# Designing a minibinder for gamma-glutamylcyclotransferase

The target is a gamma-glutamylcyclotransferase from Rhabditida.

Target sequence: MSQKASNTDNCFYYFAYGSNLLDERMHLQIKSAKYVSTGVLLNYRLGFYDHGLRWMGAVASVEQSKGDEVWGCVWHVPWSFSDDLDIQESSYHRLDVNVKVESSVIICRTYQYSNPNRQRKLPSPHYKLVIISGAIEHSLPSDYIKKLKAIKDNGYKGPIALDLIVLKYLNSNTHN

Starting binder: MTTKEKLRKIYKELLEIQQEVADMVEEEEKKGNPEDLKMAEDIQMAVVETIKVFSKELKMYGF

All structures and changes in binding described here are computational predictions, and none has been checked by experiment.

## Helix 2 and the target's loops

What happens when the starting binder takes K52I, in helix 2?

Result: the calculation strongly disfavors it. The binder's Lys52 lies against the target's Ala161 and Asp163 and forms a salt bridge with the aspartate. Isoleucine has no charge to offer, which may be why no reliable bound structure emerges.

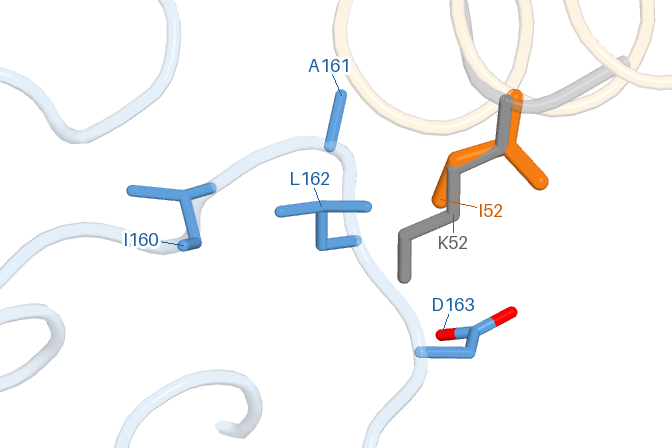
The binder's K52I near the target's Ala161 and Asp163, with the old side chain gray, the new one orange and target residues blue. Each close-up shows one of several predicted models, with close polar atoms joined by dashes; the text counts only contacts that most of the models share.

How does M45Y, in the same helix, compare with the starting binder?

Result: it is favored by the calculation. The binder's Met45 rests on the target's Pro159, whereas Tyr45 lies against Asn173. The broad ring and polar tip plausibly suit this polar neighbor better than methionine does. This becomes the working design, on which further mutations are made.

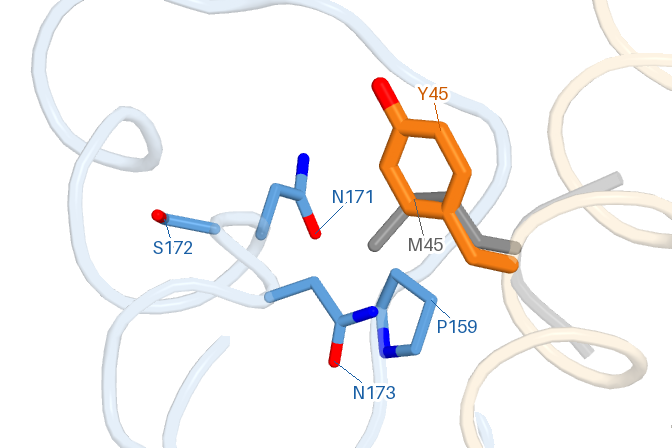
M45Y among the target's Pro159, Asn171, Ser172 and Asn173.

## Helix 1 and its neighbors

What comes of combining L15P and Q19M in helix 1 with D42Y and Q44S in helix 2?

Result: the set is strongly disfavored. The binder's Leu15 and Gln19 both touch the target's Leu53, and Gln19 hydrogen-bonds to His51. Binder Gln44 bonds to the target's Tyr156 and leans on Pro159, while Asp42 only grazes Asn173. The variant has no dependable placement. Proline may disrupt the helix and both glutamine bonds are at risk, but the causes cannot be separated.

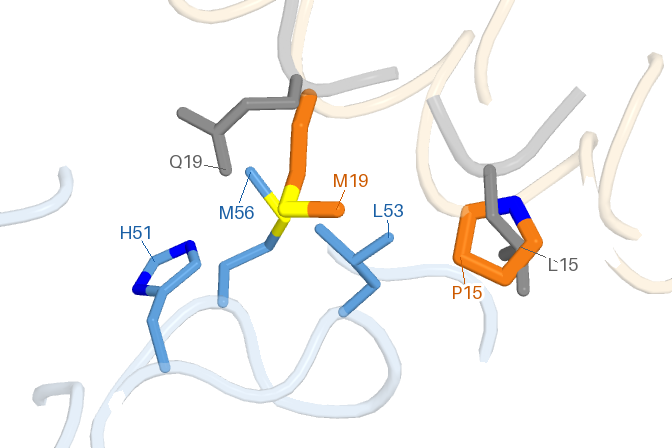
Q19M and L15P beside the target's His51, Leu53 and Met56.

Now take L15I, Q18M, E29K and K56I together. How do they fare?

Result: the calculation heavily disfavors them, and cannot place the binder with confidence. The binder's Gln18 hydrogen-bonds to the backbone of target Leu53 and rests against Met56, and methionine cannot reproduce that bond. Ile15 also reshapes a side chain facing Leu53. Binder Glu29 and Lys56 only brush the target's Lys157 and Asp163, respectively, though either could contribute.

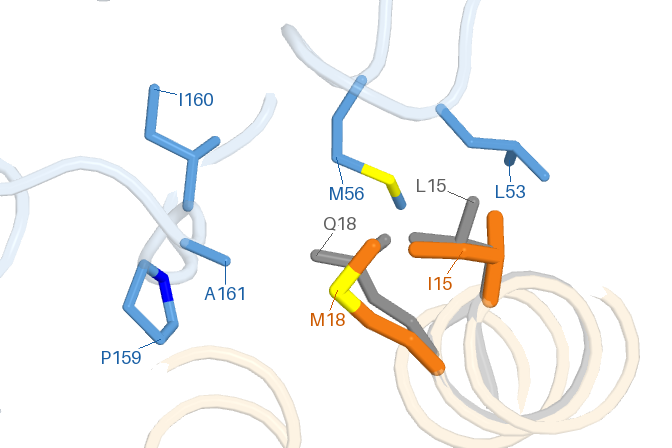
Q18M and L15I with the target's Leu53, Met56 and Pro159 to Ala161.

What about Q19Y, A22L, E41N and Q44Y?

Result: this design is also strongly disfavored, with no settled binding mode. Bulky rings replace the glutamines that bond to the target's His51 and Tyr156. Leucine enlarges the binder's Ala22, which just reaches the target's Met56 and Tyr156, and Glu41, at the fringe by Asn173, loses its charge. Crowding is a possible explanation.

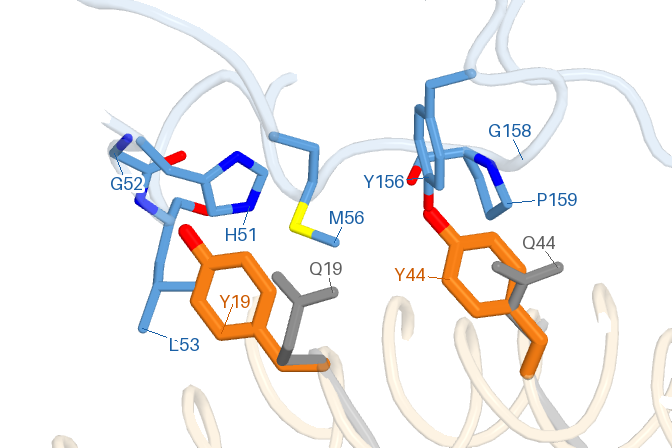
Q19Y and Q44Y near the target's His51, Leu53, Tyr156 and Pro159.

## Along helix 2

How does K52I behave with Tyr45 now in the binder?

Result: again the calculation disfavors it by a wide margin. The binder adopts a different pose, with Ile52 against the target's Ser133 and Glu137, away from Ala161 and Asp163. This suggests that the lysine's salt bridge helps specify where the binder sits.

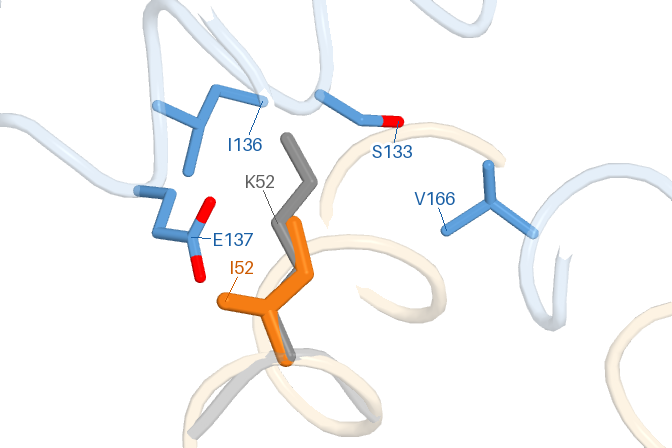
K52I with the target's Ser133, Ile136, Glu137 and Val166.

What does E41I do on its own?

Result: it is strongly disfavored, and the complex becomes uncertain. The binder's Glu41 has only a glancing contact with the target's Asn173, so the contacts do not explain so large an effect. A hydrophobic side chain may be ill suited to this polar edge.

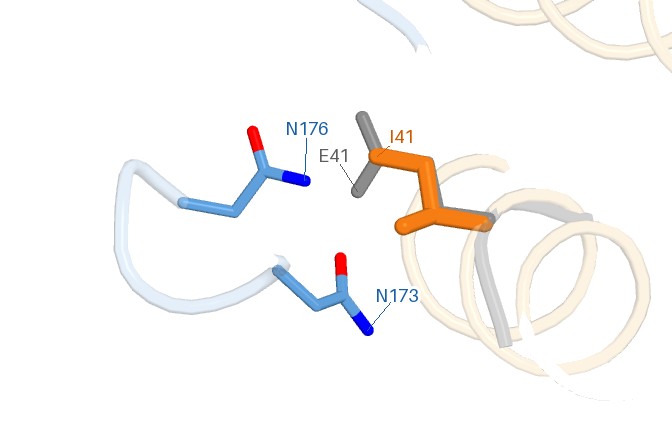
E41I near the target's Asn173 and Asn176.

Suppose position 45 changes again, through Y45E. What follows?

Result: the mutation is heavily disfavored by the calculation. Where the binder's Tyr45 lies against the target's Asn173, Glu45 merely skims Pro159. Methionine and tyrosine both provide nonpolar surface here, so a shorter, charged side chain probably covers this patch poorly.

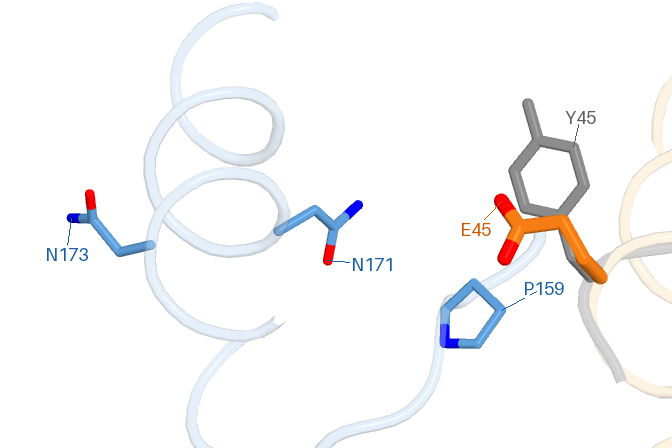
Y45E beside the target's Pro159, Asn171 and Asn173.

One helical turn along, what is the effect of V48F?

Result: the calculation strongly disfavors it. The binder's Val48 nestles against the target's Pro159, Ile160 and Ala161. With phenylalanine there is no trustworthy pose, perhaps because the ring is too large to let the helix approach this loop.

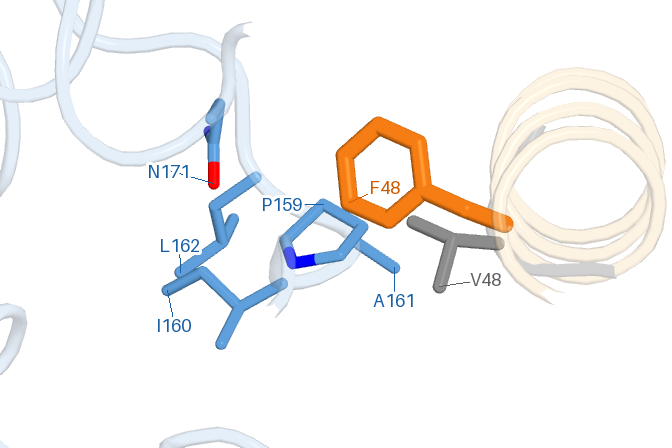
V48F against the target's Pro159 to Leu162, with Asn171 also drawn.

## Across the two helices

How does the working design respond to Q18F, in helix 1?

Result: this single change is strongly disfavored, leaving the binder without a reliable position. Phenylalanine could in principle touch the target's Met56, as the binder's Gln18 does, but it cannot hydrogen-bond to the Leu53 backbone. The lost bond, the added bulk or both may be responsible.

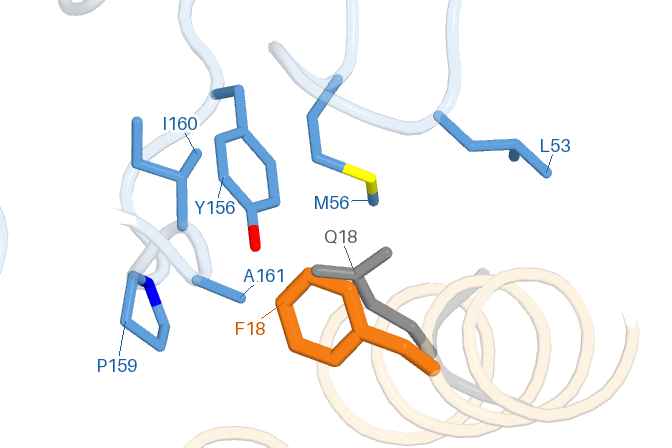
Q18F among the target's Leu53, Met56, Tyr156 and Pro159 to Ala161.

Back in helix 2, what does V48Q bring?

Result: it too is sharply disfavored, and no convincing complex forms in the model. Glutamine puts a longer, polar side chain where valine meets the target's Pro159, Ile160 and Ala161. Taken with V48F, this suggests that the site wants something both compact and nonpolar.

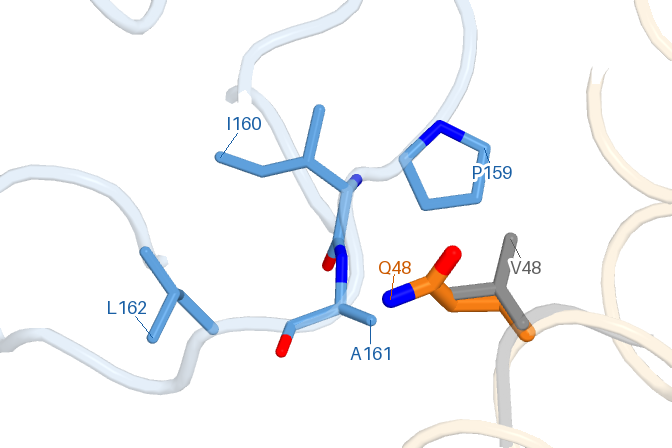
V48Q next to the target's Pro159, Ile160, Ala161 and Leu162.

Consider Q18W, A22V, E29V and D42Y as a group. Where does it stand?

Result: the calculation disfavors it heavily, with no clear docking arrangement. Tryptophan replaces the amide that bonds to the target's Leu53 backbone with a very large ring. The other mutations alter light contacts, binder position 22 with target Met56 and Tyr156, 29 with Lys157, and 42 with Asn173. Q18F makes position 18 a suspect, but does not clear the others.

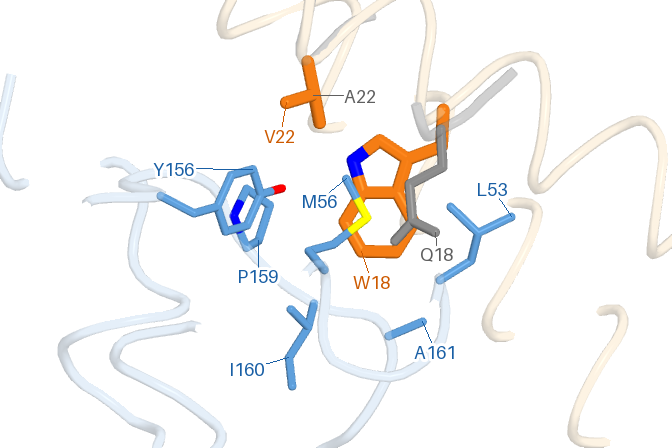
Q18W and A22V near the target's Leu53, Met56 and Tyr156.

What happens with E16R, Q19S, A22L and I51A?

Result: together they are strongly disfavored, and the binder's placement is unresolved. Serine may be too short to keep Gln19's bond to the target's His51, and alanine removes most of the side chain that binder Ile51 sets against target Ala161. Meanwhile, Arg16 reverses a charge near the target's Leu53 and Leu22 adds bulk near Met56. No single cause stands out.

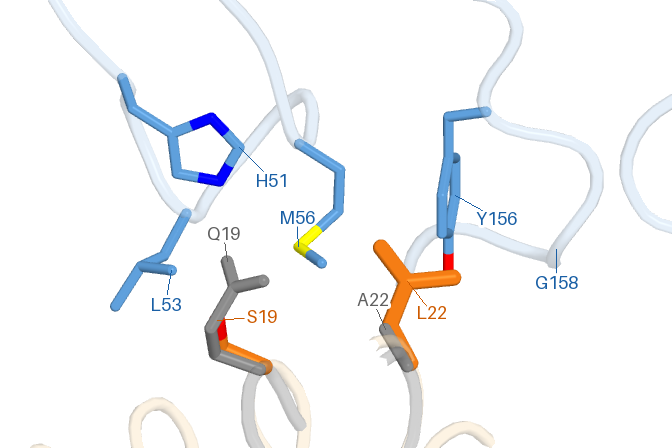
A22L and Q19S with the target's His51, Leu53, Met56 and Tyr156.

What does a charge reversal, K52E, do in helix 2?

Result: the calculation strongly disfavors it and finds no dependable pose. The salt bridge to the target's Asp163 would give way to a meeting of like charges. Since neutral isoleucine also fares badly, the likely common cause is the loss of lysine's positive charge.

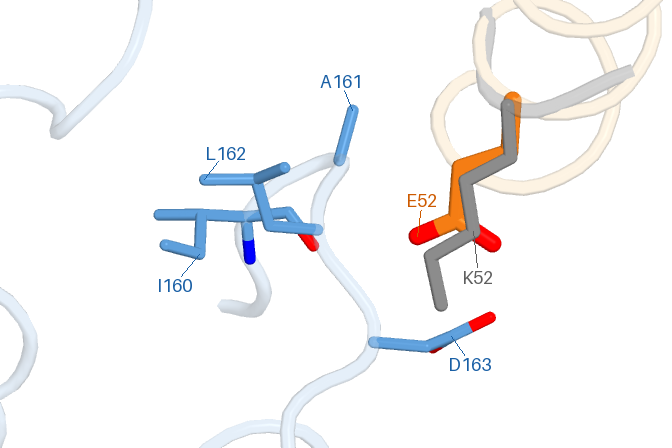
K52E beside the target's Ile160 to Asp163.

And what of D42N, which swaps an acid for its amide?

Result: the calculation is essentially indifferent. The binder's Asp42 and Asn42 both just brush the target's Asn173, so the charge seems to matter little here. The mutation is not kept, and the working design still carries only M45Y.

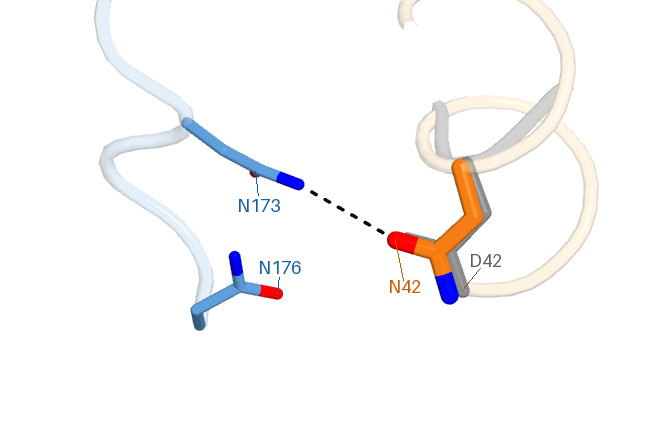
D42N near the target's Asn173 and Asn176.

How do L15M, Q18E, Q19L and V48I work in combination?

Result: they are strongly disfavored, with no credible bound structure. Several of these swaps look mild, yet all fall on interface residues. Glu18 cannot donate a hydrogen bond to the target's Leu53 backbone, and Leu19 cannot bond to His51. Met15 changes the fit against Leu53, and Ile48 adds volume by Pro159 to Ala161. Their individual effects remain unknown.

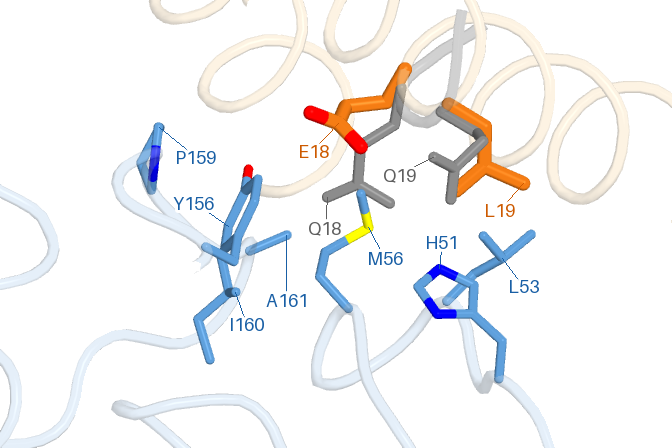
Q19L and Q18E with the target's His51, Leu53, Met56 and Tyr156.

## The C-terminal loop and the rim

What does F63W do at the binder's C-terminus?

Result: it is favored by the calculation. The binder's Phe63 has no lasting contact with the target, whereas Trp63 forms a hydrogen bond with target Gln88, backbone to backbone. Other bonds appear too: binder Tyr11 and the Met60 backbone reach the target's Arg54, and the Tyr61 backbone reaches Arg25. The benefit may therefore come from a repositioned tail more than from the ring itself. Trp63 joins Tyr45 in the working design.

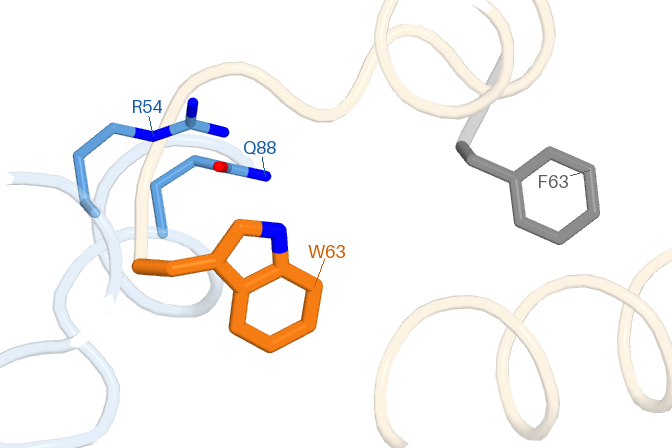
F63W with the target's Arg54 and Gln88.

On this background, what is the effect of Q18R, E29R, K38P and Y61F?

Result: the calculation strongly disfavors the combination, and the pose becomes unreliable. The binder's Tyr61 rests on the target's Leu28, Gln29 and Leu162, and bonds through its backbone to Arg25, Gln29 and Arg54. Phenylalanine could in principle keep all of these. Arg18 replaces the glutamine facing target Leu53, Arg29 brings positive charge near target Lys157, and Pro38, though without a steady target contact to lose, may distort helix 2. Y61F alone cannot be blamed.

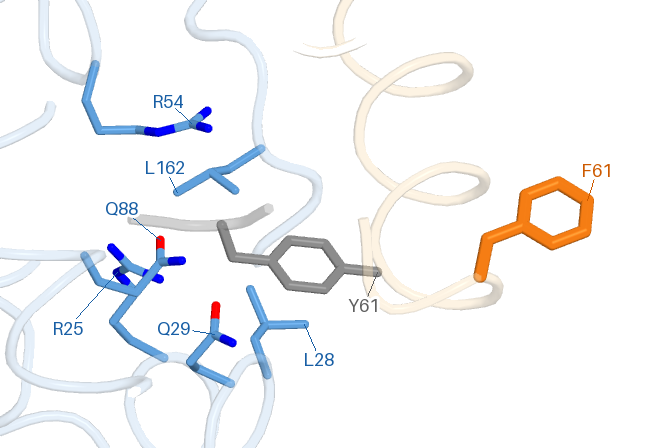
Y61F among the target's Arg25, Leu28, Gln29, Arg54, Gln88 and Leu162.

What comes of E16D, E41K, K59G and W63N together?

Result: the calculation favors this set, and it becomes the working design. The binder's Asn63 keeps the backbone bond to target Gln88 and adds hydrogen bonds to Arg25, Trp55 and Glu89. A small amide, able to both donate and accept, plausibly suits this polar site. Gly59 gives up Lys59's backbone bond to target Gln29 and now only grazes it, though its flexibility may help the tail settle. Asp16 stays in faint contact with target Leu53, and position 41 trades a light touch on His175 for one on Asn176. Asn63 shows the clearest gain in contacts, but no design isolates its contribution.

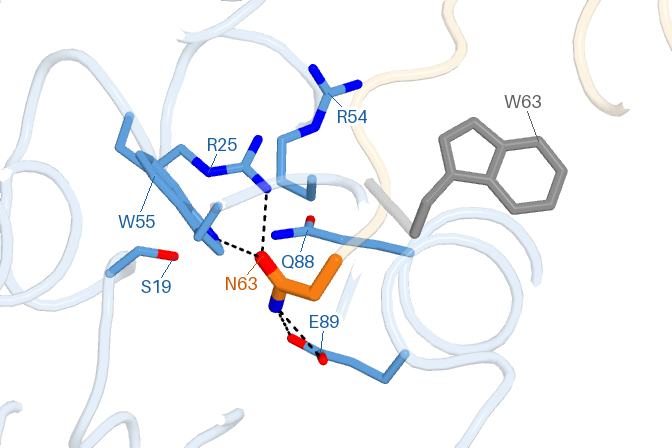
W63N among the target's Ser19, Arg25, Arg54, Trp55, Gln88 and Glu89.

## What the target asks of a binder

That last design is the best overall. It differs from the start by E16D, E41K, M45Y, K59G and F63N, is strongly favored over it by the calculation, and has a confidently predicted interface.

Final binder: MTTKEKLRKIYKELLDIQQEVADMVEEEEKKGNPEDLKMAKDIQYAVVETIKVFSKELGMYGN

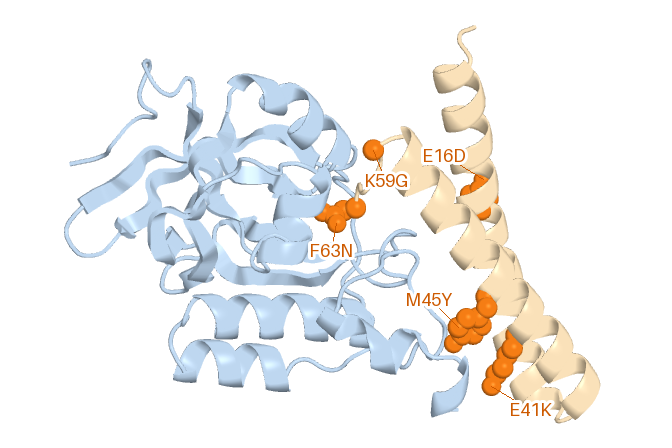
The whole final complex, with the target pale blue, the binder pale orange and side chains that differ from the start as orange spheres.

On helix 1, the predictions favor keeping Gln18 to bond with the target's Leu53 backbone. Leu15 against Leu53 and Gln19 bonded to His51 also persist, although they change only in groups, so the evidence for them is weaker.

On helix 2, they favor compact, nonpolar Val48 against the target's Pro159 and Ala161, and positive Lys52 opposite Asp163. Position 45 does best with tyrosine, which in the final model touches the target's Pro159, Ser172 and Asn173 and bonds to the Asn171 backbone. Gln44 supplies a hydrogen bond to target Tyr156, and Ile51 a nonpolar contact with Ala161.

At the C-terminus, the favored arrangement is a tail rich in hydrogen bonds. The target's Arg54 engages binder Tyr11, Ser55 and the backbones of Met60 and Gly62. Binder Tyr61 covers the target's Leu28, Gln29 and Leu162, while small, polar Asn63 meets Arg25, Trp55, Gln88 and Glu89.

The predictions argue against phenylalanine at binder position 18, bulky or polar residues at 48, glutamate at 45 and loss of the positive charge at 52. Even the rim calls for care: position 42 tolerates asparagine, and 41 carries lysine in the best design, but isoleucine at 41 is strongly disfavored.